# Substitutions in a minibinder against probable thioredoxin-2

The target is probable thioredoxin-2 from Rhabditina.

Target sequence: MQKALKLGSFFARSAISVKPTLATSKMTQLRHFSHGASVFDIDSVEDFTEKVIQSSVPVIVDFHAEWCGPCQALGPRLEEKVNGRQGSVLLAKINVDHAGELAMDYGISAVPTVFAFKNGEKISGFSGVLDDEQLDDFIEDVLAA

Starting binder sequence: QSSEEILNAIERAYQEAQRILYERFRAIRDRLKAEFGDGAKEAIKALPELYNREQERIEEAHEAMREAAQ

Modelled complex:
């Protein structure tokens, strides 16, 4: 899926031109490809600093684990909602077992735990599962902050 | 006590239950790895199911308490 980055960041500004990718009518399945960086994985403190702390756009951060059933239900719901916001908010996914230093730095003591970062600062968060209305409210509050 | 104060107390209890479960699960997993290595592989594979069952009970209790407070 990520092969569209072949020409790198320079093309990001004009990305999804009519360039023939040989995919016949893939616009429907790739409509968000020009915005494919709205959801990303973070594996290190350096990556977190670059993509979350230094982001000009609010970033929702989802601390999760492969063994966590509720995490597996929440993640896709967050991705769908963030992808529907057309780049106005981003989603960073952090696996607590792969990025233990980050989990420790932020005092993660439950999964899922979700934080919102804006202008390099944590502005809100929750642990556990929210229903769709509560999750929508959380995202709206982040955007309005 | 207002409804808001009661709902906040329910939320705090929910977060504490989640914290306790998370810490105990990781402590058990880490201890099994440290003490038995590969000999604990099957036991460690069973832990996620136990974690998820307890998490489900926490979620159900949380939902029930919130409904009762409304």

All structures and binding outcomes described here are computational predictions, and none comes from an assay.

## R26I

In the starting binder, which serves as the first template, R26 on helix 1 forms a salt bridge with target D97. Replacing it with isoleucine is predicted to strengthen binding, and the variant becomes the template. I26 gives up the salt bridge and only grazes target W67. The charge may be dispensable because binder R29 also pairs with D97, though so light a contact does not clearly explain the gain.

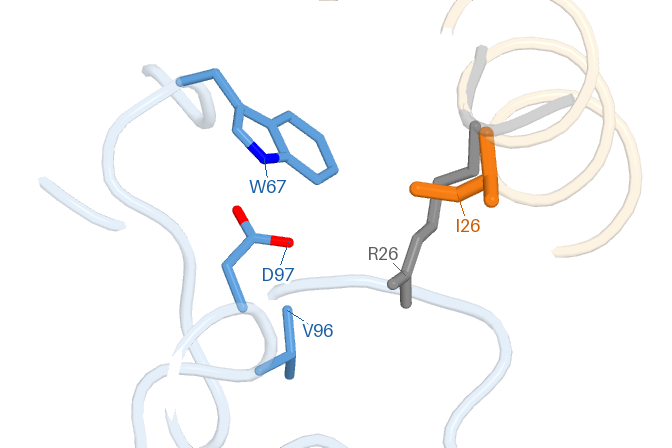
R26I beside target W67, V96 and D97, with the old side chain in gray, the new one in orange and target residues in blue. These views use one predicted model apiece and draw its polar contacts as dashes; the text counts only contacts that most of the models share.

## H62F

Binder H62, on helix 2, has no consistent contact with the target. Phenylalanine here gives a poorer predicted binder, so the template keeps histidine. F62 finds no steady partner either, but the pose shifts and binder R19 loses its packing against target S109, which suggests an indirect cost.

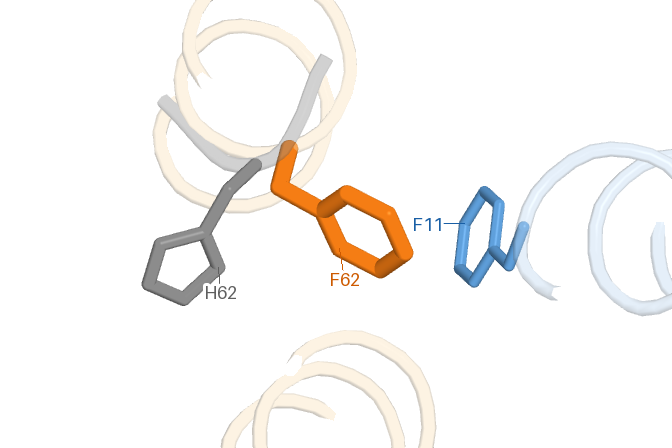
H62F near target F11, with the old binder laid onto the new pose.

## A46E

This variant puts glutamate in place of A46, a helix 2 residue that does not engage the target. The substitution is predicted to be tolerated, with no clear gain, and is not carried forward. Although the pose shifts, E46 also stays clear of the target, so its charge probably has little to attract or repel there.

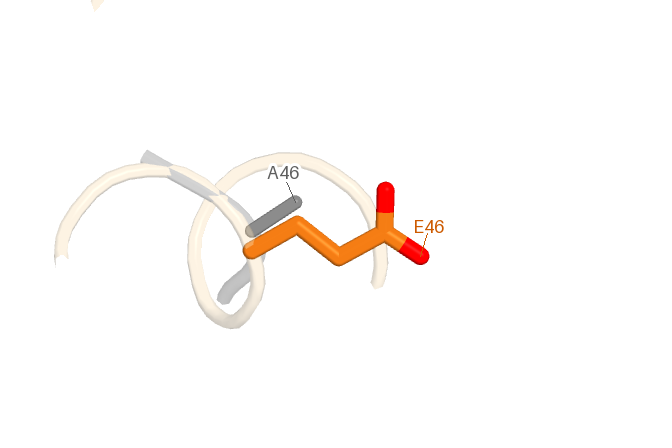
A46E, with no target residue close enough to be drawn.

## Y22K

Y22 on binder helix 1 rests against target W67, S109, A110 and V111. Lysine in its place is predicted to weaken binding severely, and Y22 stays. The variant cannot be placed on the target with confidence. A flexible, charged chain is probably a poor replacement for a broad ring lying across these largely nonpolar loop residues.

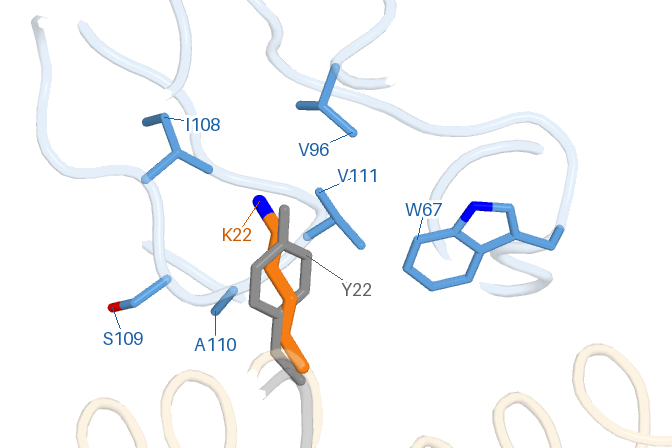
Y22K laid onto the template's pose, among target W67, V96 and I108 to V111.

## L21N

L21 adjoins Y22 on binder helix 1 but makes no lasting target contact of its own. Changing it to asparagine is predicted to be highly advantageous, and the template now carries R26I and L21N. N21 makes no steady contact either, so the contacts do not explain the gain. An effect on how the binder's helices sit together is possible, but remains conjecture.

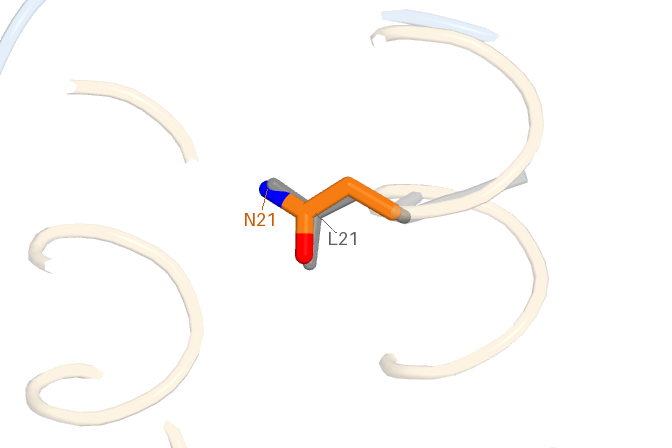
L21N, with no target residue near enough to appear.

## Y51L

On helix 2, binder Y51 packs against target W67 and V111 and hydrogen-bonds to the V111 backbone. Leucine here is predicted to destabilize the complex greatly and is not kept. No reliable pose emerges. Leucine is hydrophobic but shorter and not aromatic, so it probably cannot fill the space between these target residues.

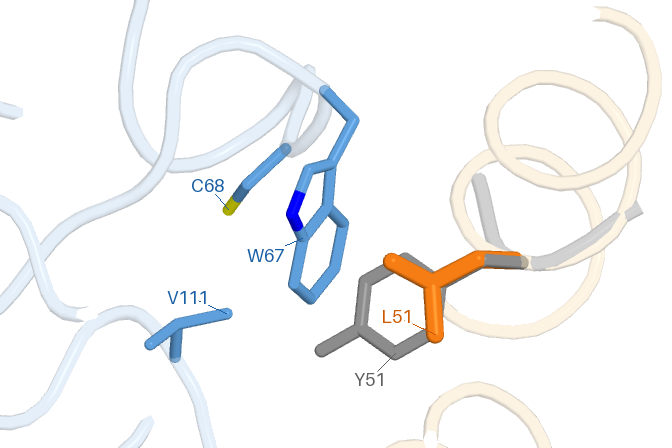
Y51L overlaid on the template's pose, with target W67, C68 and V111.

## Y14M

Methionine replaces Y14, a helix 1 residue that hydrogen-bonds to the backbone of target V129. The variant is a much poorer predicted binder, and the template is unchanged. Its placement on the target is uncertain. Methionine has neither the hydroxyl nor the rigid ring of tyrosine, and either loss could loosen this end of the interface.

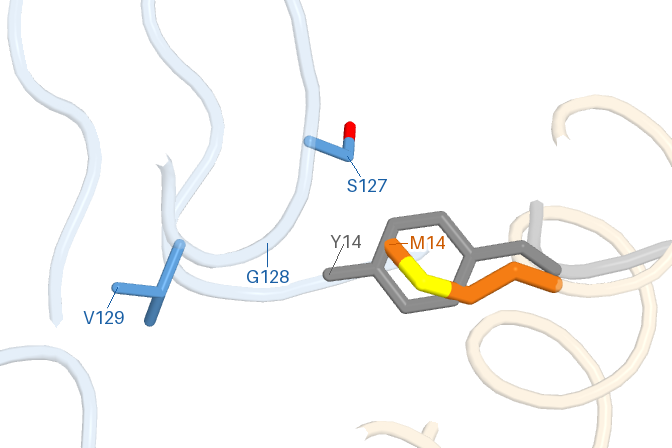
Y14M set onto the template's pose, beside target S127, G128 and V129.

## Y22I

Binder Y22, which covers target W67 and the S109 to V111 loop, changes here to isoleucine. The substitution is predicted to be very damaging, so tyrosine remains. There is no dependable pose from which to read new contacts. Together with Y22K, this suggests that charge is not the whole problem: the site appears to need the reach and flat face of the ring.

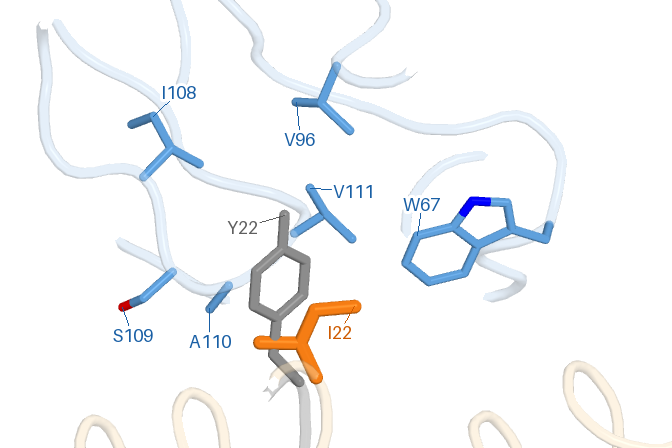
Y22I with target W67, V96 and I108 to V111.

## Y51W

Tryptophan takes the place of binder Y51, which lies against target W67 and V111 and bonds to the V111 backbone. This is predicted to stabilize the complex, and Y51W joins R26I and L21N in the template. W51 packs against target W67, C68 and V111 without the hydrogen bond. The pose shifts, and binder Q55 loses its contact with target P70. Read alongside Y51L, the result suggests that a large aromatic surface matters more here than the hydroxyl.

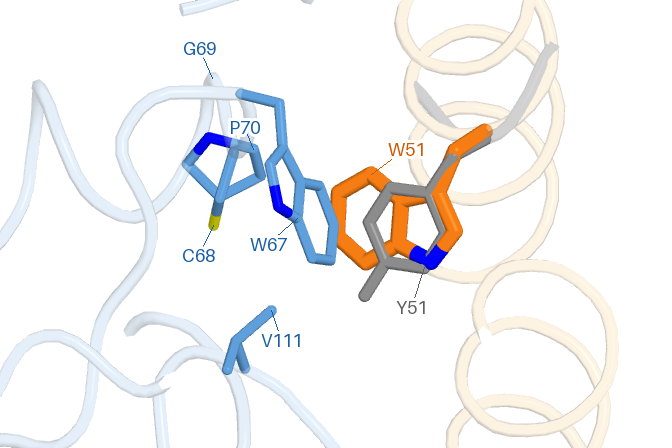
Y51W with target W67 to P70 and V111, the old binder laid onto the new pose.

## F25L

F25 on binder helix 1 leans on target W67. With leucine at this position, binding is predicted to weaken sharply, and the template retains F25. The variant has no well-defined bound pose. The smaller aliphatic side chain probably cannot reproduce the packing of a phenyl ring against the target's indole.

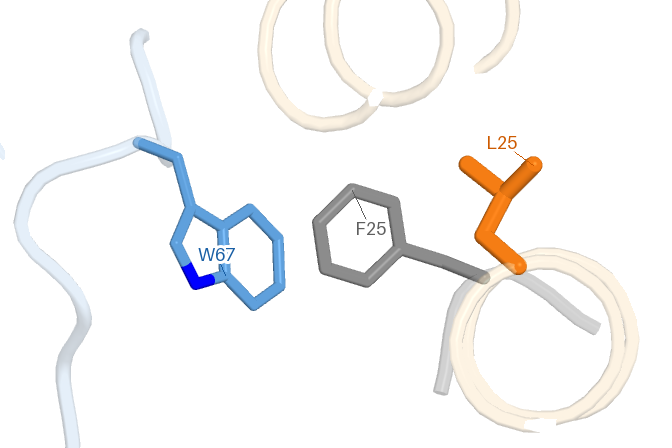
F25L laid onto the template's pose, next to target W67.

## R12Y

Binder R12, early in helix 1, has no regular partner on the target. The tyrosine variant is neither a better nor a poorer predicted binder and is not adopted. The pose moves, but Y12 gains no steady contact. An extra aromatic ring seems to offer little where it has nothing to settle against.

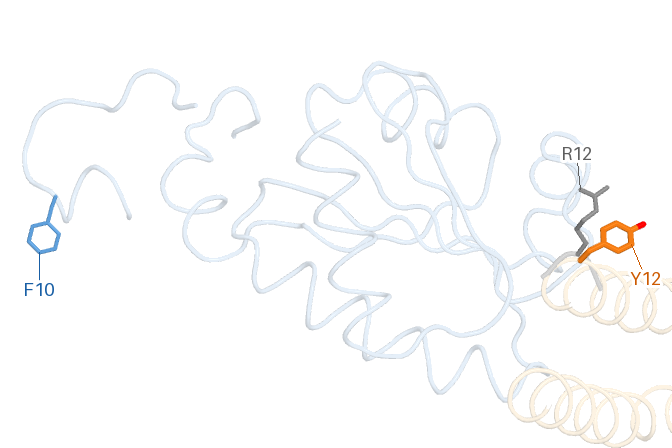
R12Y near target F10.

## E59K

This substitution reverses the charge of E59 on helix 2, which only brushes target G128 and V129 in the template. It is predicted to destabilize the complex severely, so glutamate stays. No trustworthy pose is found, and the faint original contacts do not account for so large an effect. Lysine might be repelled by target K3 and K6, or might upset charge pairing within the binder.

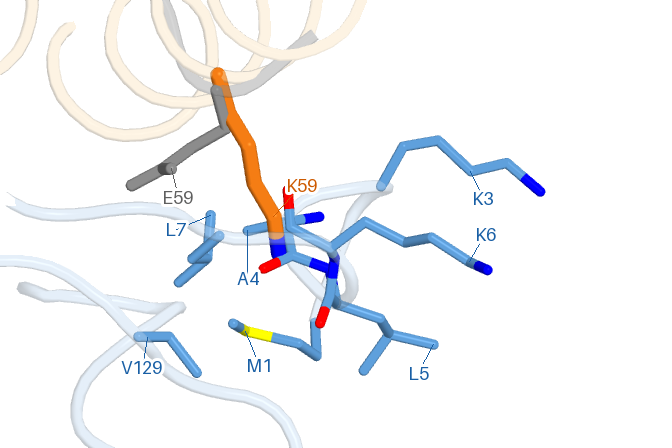
E59K overlaid on the template's pose, with target M1, K3 to L7 and V129.

## F25Y

Here a hydroxyl is added to binder F25, the helix 1 ring that sits against target W67. The change is predicted to be highly damaging and is left out. Y25 still packs against W67, but in a shifted pose. The hydroxyl may crowd its surroundings or be buried without a partner. With F25L, this points to a site that is selective for both shape and nonpolar character.

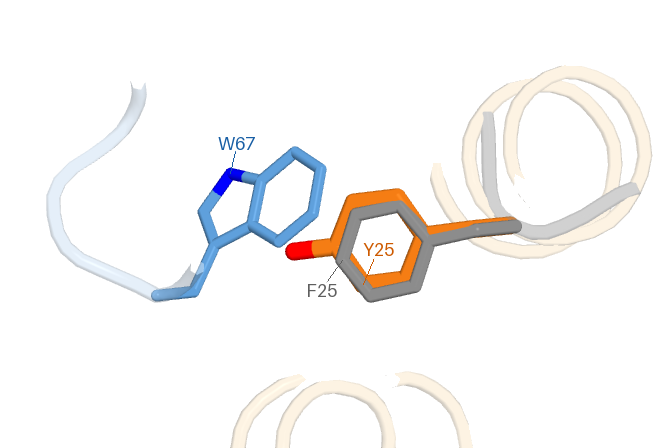
F25Y beside target W67.

## E11H

E11 on binder helix 1 makes no persistent target contact. Exchanging it for histidine leaves predicted binding about the same, and the template keeps glutamate. The pose shifts without giving H11 a steady partner, so the negative charge here probably contributes little to the interface.

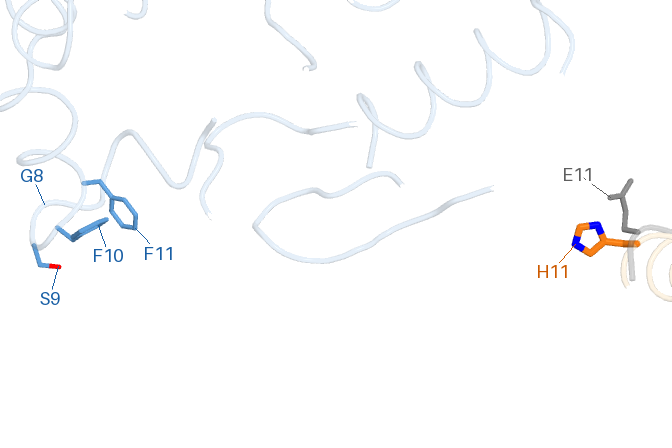
E11H near target G8, S9, F10 and F11.

## N52S

Binder N52, on helix 2, hydrogen-bonds to the backbone of target W67 and G69. Serine makes this a far poorer predicted binder and is not carried forward. The variant cannot be positioned reliably. Serine can form hydrogen bonds, but its short side chain is unlikely to span both backbone sites as the amide does.

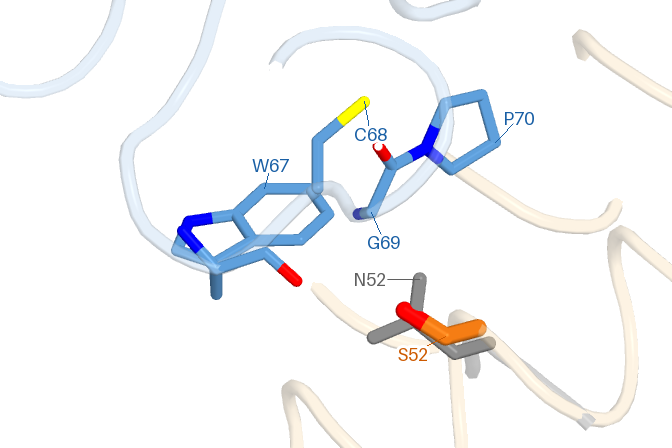
N52S set onto the template's pose, with target W67, C68, G69 and P70.

## Q18R

Q18 on binder helix 1 forms a hydrogen bond to the backbone of target S127. Arginine here is predicted to weaken binding greatly, so Q18 is retained. The binder adopts a different pose, in which R18 forms salt bridges with target E66 and D97 and packs against D97. Arginine may fit poorly at the original site, and the new salt bridges apparently do not make up for the arrangement that is lost.

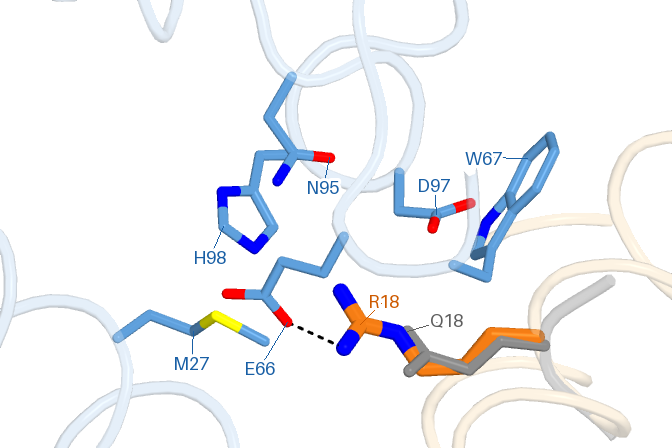
Q18R with target residues including E66, W67 and D97, the old binder laid onto the new pose.

## N52M

Methionine replaces binder N52, whose amide links to the main chain of target W67 and G69. The complex is predicted to be strongly destabilized, and the template stands. No convincing pose results. Methionine has the length that serine lacks but cannot donate a side-chain hydrogen bond, which suggests that reach alone is not enough.

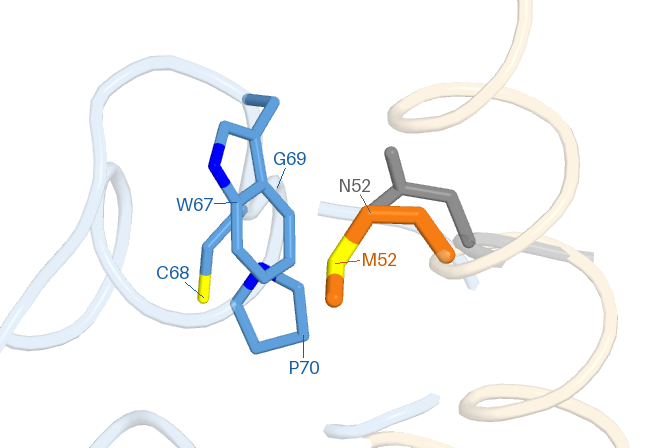
N52M laid onto the template's pose, beside target W67 to P70.

## N52I

In this variant, binder N52, the hydrogen-bond partner of target W67 and G69, becomes isoleucine. The substitution is predicted to be severely damaging, and asparagine is kept. The bound arrangement is again uncertain. A branched, nonpolar side chain cannot satisfy the target's backbone groups, and the serine, methionine and isoleucine results all fit a need for a precisely placed amide.

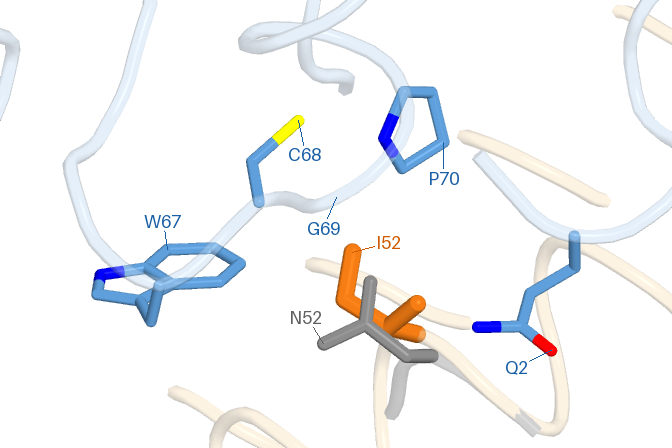
N52I overlaid on the template's pose, with target Q2 and W67 to P70.

## R26I, L21N and Y51W together

The best design of the series carries R26I, L21N and Y51W. It is a far better predicted binder than the starting sequence, and its interface is modelled with confidence.

Final binder sequence: QSSEEILNAIERAYQEAQRINYERFIAIRDRLKAEFGDGAKEAIKALPELWNREQERIEEAHEAMREAAQ

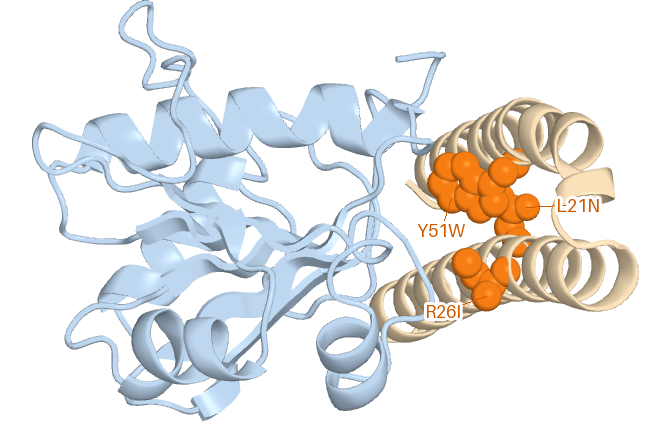
The whole final complex, with the target in pale blue, the binder in pale orange and the side chains that differ from the start as orange spheres.

The predictions favor a binder that surrounds target W67 with rings, supplied here by Y22, F25, P48 and W51. Binder position 22 does best with tyrosine, which also covers the target loop from I108 to V111. Position 25 favors phenylalanine over both leucine and tyrosine. Position 51 favors a large aromatic, with tryptophan reaching target C68 and V111 as well.

Around this core, the predictions favor neutral amides that bond to the target's backbone: binder Q18 to target S127, and binder N52 to target W67 and G69. Binder R29 pairs with target D97 and binder E23 packs against target S109, though neither they nor P48 are varied here. Binder Y14 and E59 are worth keeping even though they are not among the final design's main contacts. Asparagine at 21 and isoleucine at 26 are preferred for reasons the contacts leave open.

The changes to avoid, on these predictions, are replacing the interface aromatics with aliphatic or charged side chains, adding a hydroxyl at 25, losing the amide at 18 or 52, reversing the charge at 59 and placing phenylalanine at 62. Binder positions 11, 12 and 46 accept the substitutions tried, with no predicted benefit.